Client: My target is a co-chaperone DjlA N-terminal domain-containing protein from Bacteroidales: MGLGRQSLNIMTFSGQELTAIIKMAKSMVMADGKIKPAEIAVMTREFMRFGILQDQVDLLLKASDSIEASQAVALIARMDEERKKYVASYLGVIMASDGDIDDNELALWTLISTLCGLPTMTVMEAINNMKNL

My starting binder is a nanobody: QLQLVESGGGLVQAGGSLRLSCTASGSTYIMGWFRQGPGKEREFVAVIVWSSGRIYYVDSVKGRFTISRDNAKNTLYLQMNSLKSEDTAVYYCAAIRPDHERYFYWGKGTRVTVSS

Co-folded model of the target and the binder:
């Protein structure tokens, strides 16, 4: 496939930033210290929209175990507003991925968004933002 | 205007324990604890989603700190065990109101000093 089918340069994240994003996603969907395989699959598929290959997402999932949630929040909080929009969108899509919004997931999306200074958006806005990558 | 009043800070030896409390003047959606060590940024420690009781901890305190609550008194507790010198900080109670304004209300903080 040729170059230029999608522009990825507006959504370029560093490796540390990618690790922080996926750490927050894991924290949001984790139950009893575990993430269901279906949730990992959704997280991976949506994360690939940032221009990352599937095997790279697997490596980032492992790397996220070596950083703390507070470190991830700090990395995200210092991003520019455009990057923050796509972080919020990714987390929102993950929260809504099974068609039912769990009150705890909504609370965690609110918490993470407040901690990181992420913009307010609807679930539909989050979905649309991710589709346009 | 949510007011948060912390108490329970103090000086303690490494390996010791302290219990912090925070009383809110009204209902909360999310309530919890942050801390700021000397020369460091304020960092998340633990929170509870008030309606469901779901609790989240930063990794560095898991297994050592325990959040609990008294719904009738709008009071949150933080039991801190096996304290380490790196736990030295001003601990702030924080809350988000039920209207989901995406804004933390902050207490004035309570100082915890862990001596070697």

Where do the two meet?

Consultant: At a largely helical patch. Numbering sequentially along each chain, not by an antibody scheme, its hydrophobic center is target A107, L108, L111 and L115, covered by binder Y29, I30, F34, V47, V49, Y56 and F104. Binder I96 lies against target T110 and T114. At the edges, binder S52 and R54 meet target N104, and binder R102 reaches target S113, P119 and T120. All the structures and binding effects here come from computation, not measurement.

Client: What does R54Y/D99N do to target engagement?

Consultant: It is predicted to strengthen it. Binder R54 hydrogen-bonds to the backbone of target M30 and rests on target N104. Y54 gives up that bond but covers both N104 and L108 of the target, while binder Y56 moves from L108 to hydrogen-bond with target S27, and binder F44 gains target L111. An aromatic ring plausibly suits this leucine-rich surface better than a charged side chain. Position 99 has no steady contact either way, though its share cannot be separated. This mutant becomes the parent sequence.

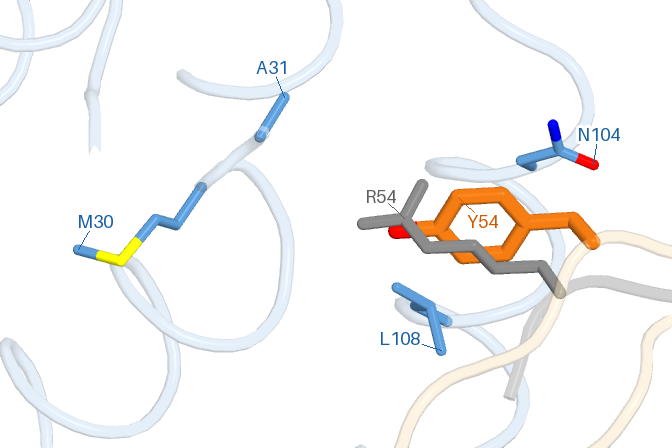
R54Y beside target M30, A31, N104 and L108, with the old side chain gray, the new one orange and target residues blue. In every panel, a dashed line is a polar contact in that particular model; the discussion ignores those that don't recur across predictions.

Client: If we make V49T/I96P, do we lose affinity?

Consultant: Yes, predicted affinity falls sharply, and no reliable pose emerges. In the parent sequence, V49 sits on target A107 and I96 on target T114. Threonine brings a hydroxyl to a nonpolar contact, while proline removes a backbone NH and may distort the nanobody's third binding loop. Either could be responsible, and neither is kept.

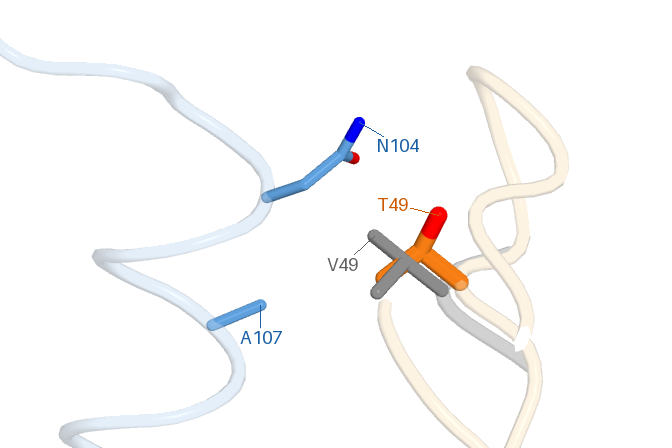
V49T on the parent's pose, with target N104 and A107.

Client: Does R102G/F104L impair binding?

Consultant: Yes, severely, in the prediction. Binder R102 hydrogen-bonds to the backbone of target P119 and leans on T120, while binder F104 spans target L111, T114 and L115. Glycine has no side chain to reach with, and leucine lacks the broad ring. The mutant cannot be placed with confidence, so this explanation is inferred from the parent sequence, which stays.

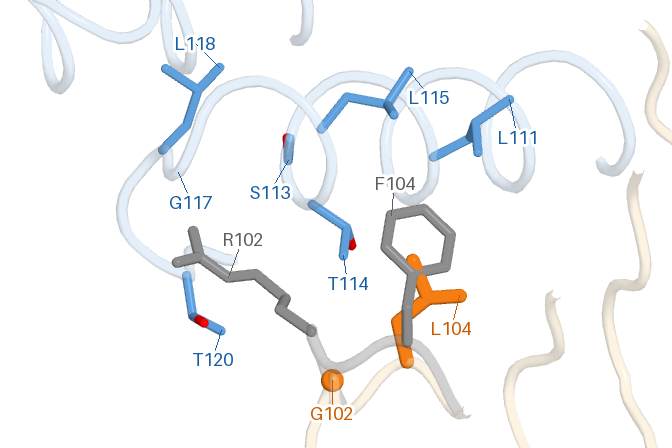
R102G/F104L on the parent's pose, with target L111, T114, L115 and T120.

Client: What should I expect from S52D/R102H?

Consultant: Much weaker predicted engagement, with no dependable pose, so we drop it. Binder S52 hydrogen-bonds to target N104, and aspartate would put a negative charge near an acidic stretch that includes target D103. Histidine at binder 102 is probably too short to replace arginine's bond to target P119.

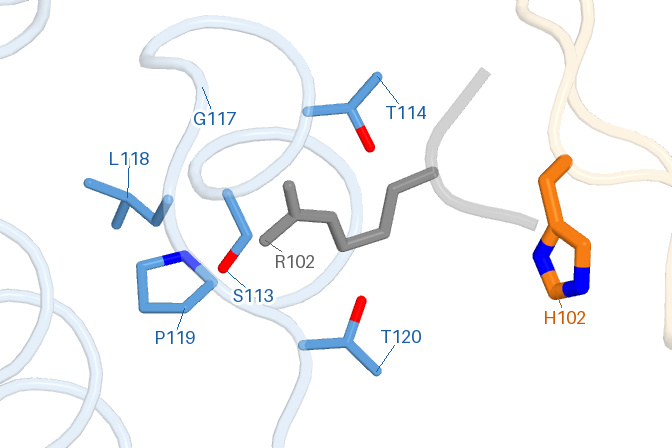
R102H on the parent's pose, with target S113, P119 and T120.

Client: Would Y54R/F104L cost us affinity?

Consultant: Yes, a large loss is predicted, and the binder's placement becomes uncertain. The edits remove one ring from target N104 and L108 and another from target L111, T114 and L115. The starting design forms an interface with R54, which casts suspicion on F104L, although that edit is not tested alone. The parent sequence stands.

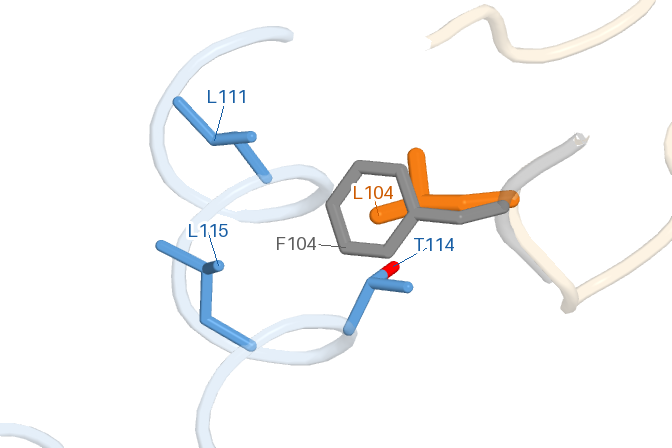
F104L on the parent's pose, with target L111, T114 and L115.

Client: Is binding impaired by S52Q/Y56S?

Consultant: Yes, modelled binding is far worse, without a convincing pose, and both edits are set aside. Binder S52 and Y56 hydrogen-bond to target N104 and S27, respectively. The replacements can form hydrogen bonds too, but these depend on distance and angle: glutamine may overshoot where serine fits, and serine may fall short where tyrosine reaches.

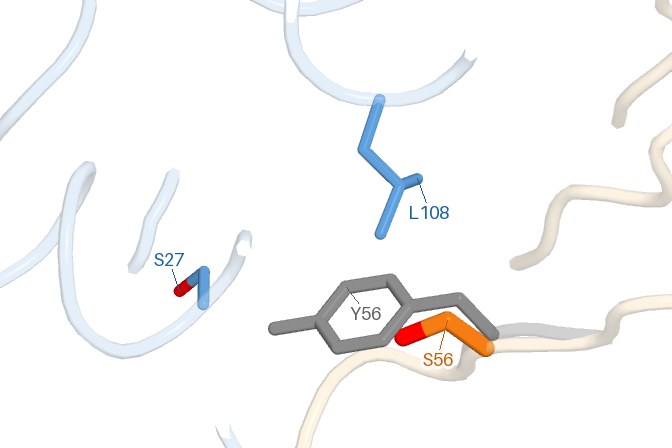
Y56S on the parent's pose, with target S27 and L108.

Client: Predict the consequence of V49M/S52N for engagement.

Consultant: It is expected to be far weaker. Binder V49 and S52 are small residues facing target A107 and N104, a helical turn apart. Enlarging both may crowd a place where the helix comes close, though there is no trustworthy mutant structure to confirm a clash. We keep the parent sequence.

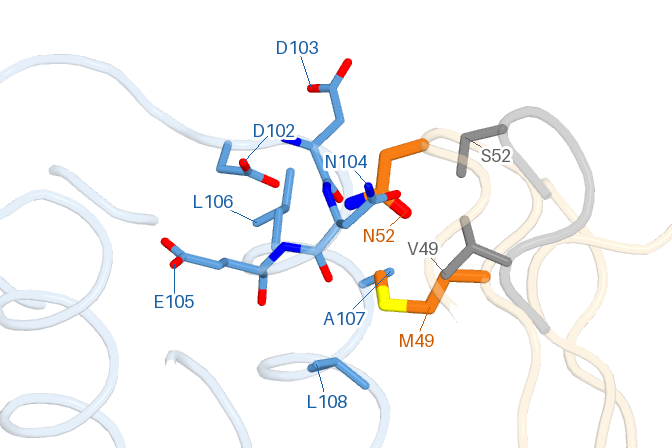
V49M/S52N on the parent's pose, with target D103, N104, A107 and L108.

Client: If we make V47Y/Y56H, does affinity drop?

Consultant: Yes, computed affinity falls. Binder Y47 keeps valine's contact with target L111 and adds L108, but H56 loses tyrosine's hold on target S27. Binder F44 also leaves target L111, binder Y54 leaves target L108, and a salt bridge between binder D59 and target K23 disappears. The bulky Y47 may be displacing its neighbors, so a new contact need not be a net gain. Neither edit carries forward.

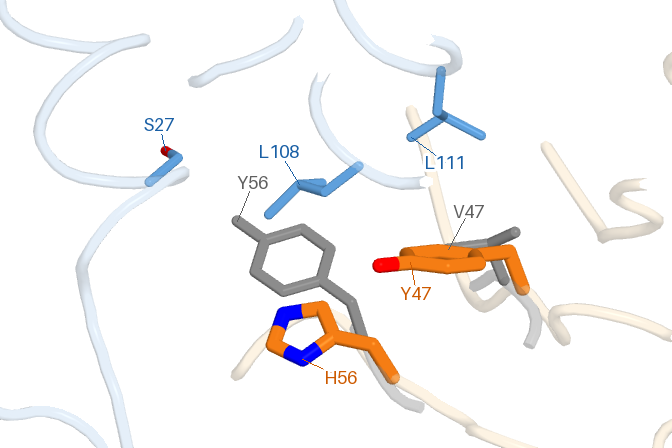
V47Y/Y56H with target S27, L108 and L111.

Client: Does R102Q/F104L harm binding?

Consultant: Yes, predicted binding is greatly impaired, with no settled pose, so the parent sequence is unchanged. Glutamine is polar but shorter than arginine and uncharged, and may miss the backbone of target P119. Leucine remains hydrophobic, yet probably covers target L111, T114 and L115 less fully than phenylalanine.

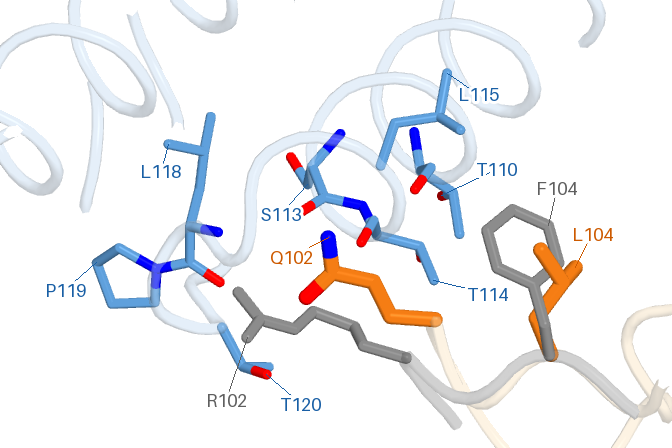
R102Q/F104L on the parent's pose, with target T114, L115, P119 and T120.

Client: How does engagement respond to Y54Q/R102Q?

Consultant: It is predicted to weaken greatly, and no clear binding mode remains. Binder F104 is intact here, so that ring appears insufficient by itself. Losing Y54's packing on target N104 and L108 along with R102's grip on target P119 and T120 may loosen both ends of the interface. This mutant is not kept.

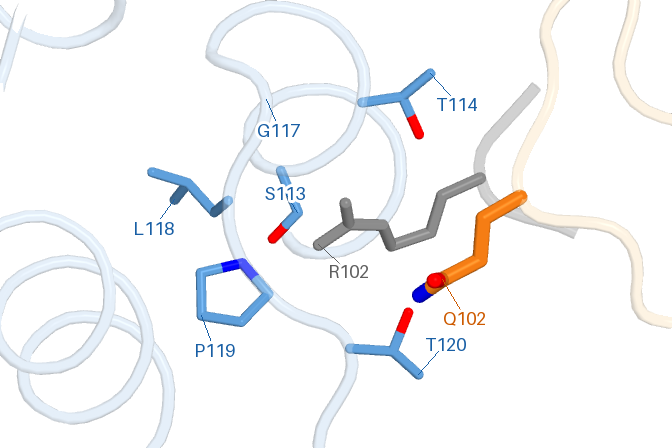
R102Q on the parent's pose, with target S113, P119 and T120.

Client: Do we give up affinity with I96L/F104L?

Consultant: Yes, the expected drop is large, with the pose left in doubt, and we pass over it. In the parent sequence, I96 and F104 both touch target T114, and F104 also covers target L111 and L115. Both edits preserve hydrophobicity, which suggests that shape matters at one or both positions.

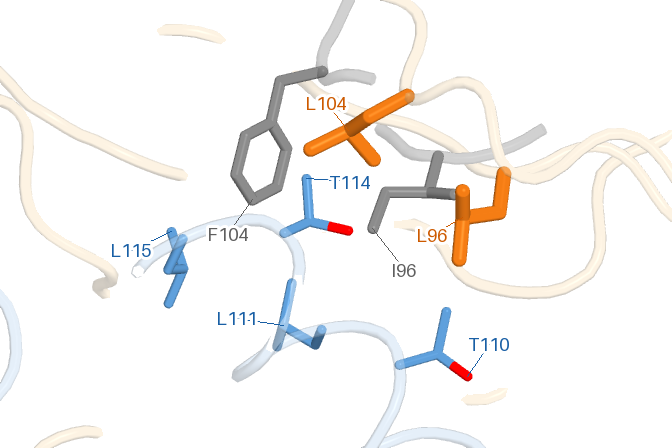
I96L/F104L with target T110, L111, T114 and L115.

Client: Does R102Q/F104S weaken binding?

Consultant: Yes, by a wide margin in the prediction, so the parent sequence holds. No credible complex emerges, but a small polar serine would presumably leave target L111 and L115 poorly covered, while glutamine again risks the bond to target P119.

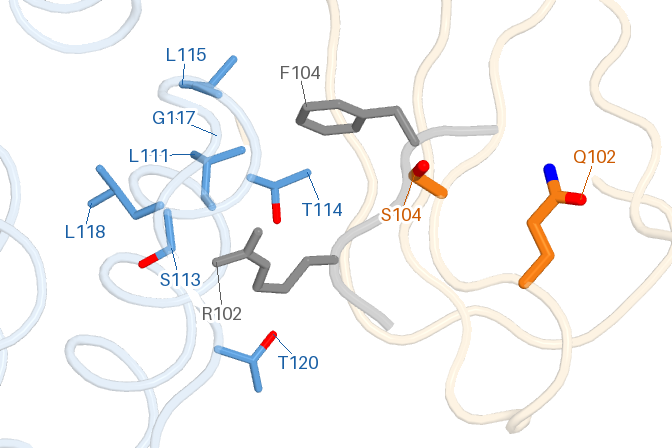
R102Q/F104S on the parent's pose, with target L111, T114, L115 and T120.

Client: What is the forecast for Y29N/Y54H?

Consultant: Weaker predicted engagement. Binder N29 retains target A107 but loses tyrosine's contact with target T110, and H54 has no steady partner where Y54 covers target N104 and L108. The pose shifts: binder F44, I96 and R102 pick up target L115, T110 and L106, respectively, but binder V49 leaves A107 and the hydrogen bonds from binder S52 and Y56 break. One or both tyrosines may help hold the binder in register, and both stay.

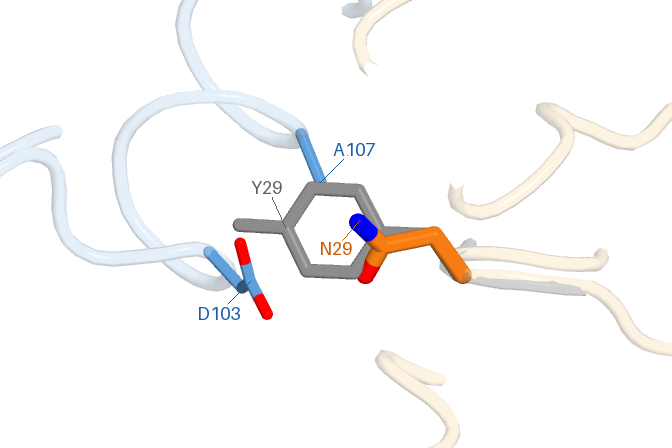
Y29N with target D103 and A107, the parent overlaid on the mutant's pose.

Client: If we make I55T/P98N, do we lose affinity?

Consultant: No, we are predicted to gain it. Binder position 55 has no steady target contact before or after, and N98 only grazes target T110, where proline has no lasting partner. Binder I96 gains packing on T110, while the salt bridge from binder D59 to target K23 is lost. These contacts do not really explain the gain, although removing proline might let the loop settle. This mutant becomes the parent sequence.

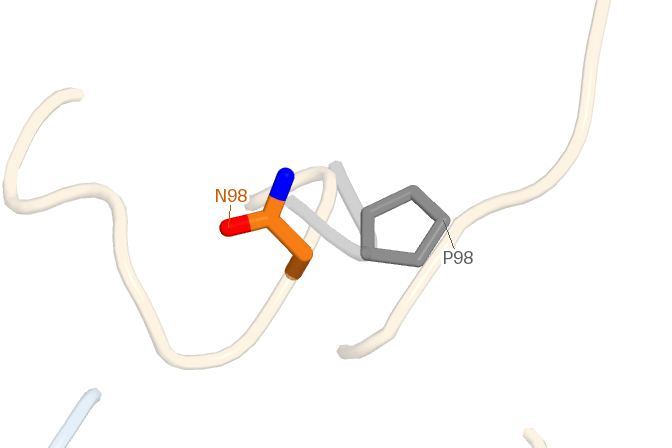
P98N, with no target residue close enough to be drawn.

Client: Does R102P/F104L impair binding?

Consultant: Yes, computed binding is far poorer, with no secure pose, and we discard it. In the new parent sequence, R102 lies along target T110, S113 and T120, and F104 still spans target L111, T114 and L115. Proline cannot match arginine's reach and may bend the loop, on top of any cost of losing the ring.

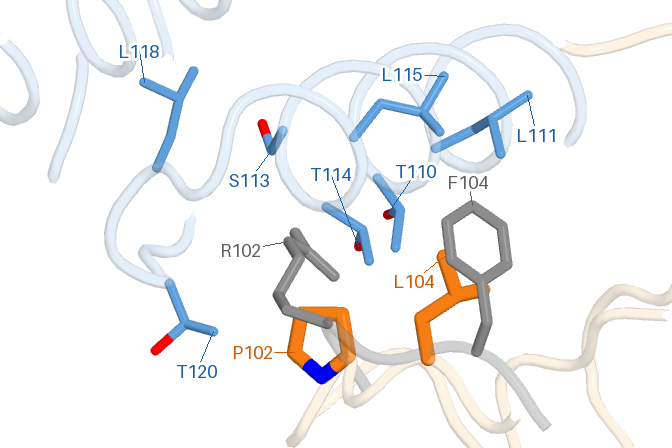
R102P/F104L with target T110, L111, S113, T114, L115 and T120.

Client: What follows for engagement from Y56S/R102S?

Consultant: It is predicted to be much weaker, so neither edit is adopted. The parent's Y56 only brushes target S27 and A69, while its R102 rests on target T110, S113 and T120. The mutant docks differently, with S56 skimming target K62 and the backbone of S102 hydrogen-bonding to target Q56. Those contacts more likely reflect a lost original fit than a useful second site.

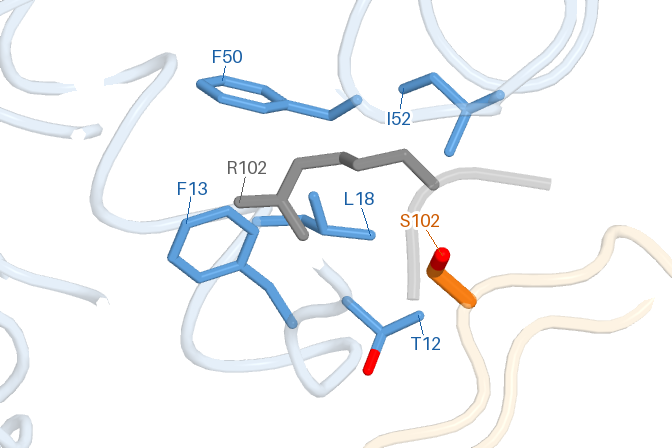
R102S with target T12, F13, L18, F50 and I52, the parent overlaid on the mutant's pose.

Client: Would we lose affinity with R102G/Y103E?

Consultant: Yes, predicted affinity falls steeply, and the binder finds no reliable placement. Glycine removes the side chain lying on target T110, S113 and T120. Binder Y103 has only a light contact with target T114, but glutamate adds a charge and might unsettle the loop next to binder F104. The parent sequence is retained.

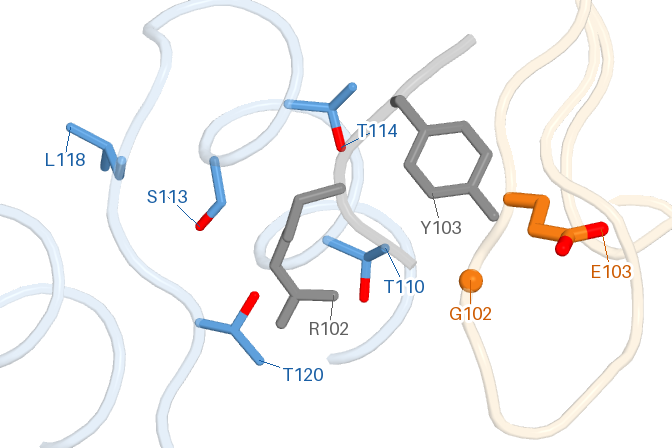
R102G/Y103E on the parent's pose, with target T110, S113, T114 and T120.

Client: Which design ranks best overall?

Consultant: The one carrying R54Y/I55T/P98N/D99N. Its predicted binding is far better than the starting design's, though confidence in its interface is only moderate. Its sequence is: QLQLVESGGGLVQAGGSLRLSCTASGSTYIMGWFRQGPGKEREFVAVIVWSSGYTYYVDSVKGRFTISRDNAKNTLYLQMNSLKSEDTAVYYCAAIRNNHERYFYWGKGTRVTVSS

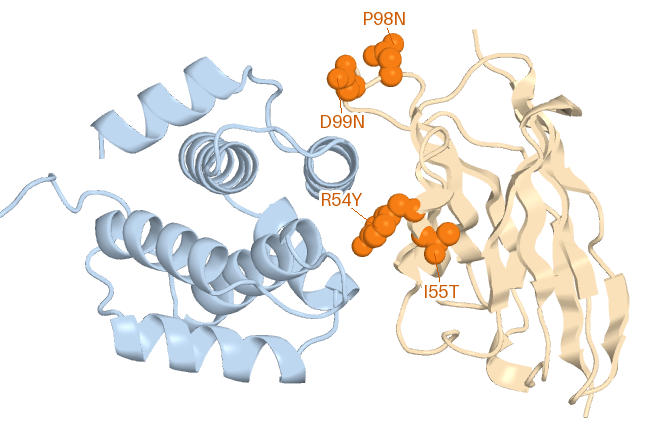
The whole final complex, with the target pale blue, the binder pale orange and the side chains that differ from the start as orange spheres.

Client: So what does this target want from a binder?

Consultant: The predictions favor a closely fitted hydrophobic face over the target helix running through A107, L111 and L115. That means aromatic F104 and branched I96 on the binder around target L111 and T114, compact valines at binder 47 and 49, and support from binder I30 and F34. Around that core, they favor tyrosines at binder 29 and 54, a small hydrogen-bonding serine at 52, and a long arginine at 102 reaching toward target T120. Binder Y56 is worth keeping despite its light final contact, and T55, N98 and N99 accompany the gains while making little direct contact.

They disfavor shrinking the contacting aromatics, shortening binder R102, enlarging binder 47, 49 or 52, and putting proline at 96 or 102. Even the conservative-looking F104L appears only in mutants that fare far worse. Because every mutant pairs two edits, these preferences for single positions remain inferences, best supported at binder 102 and 104.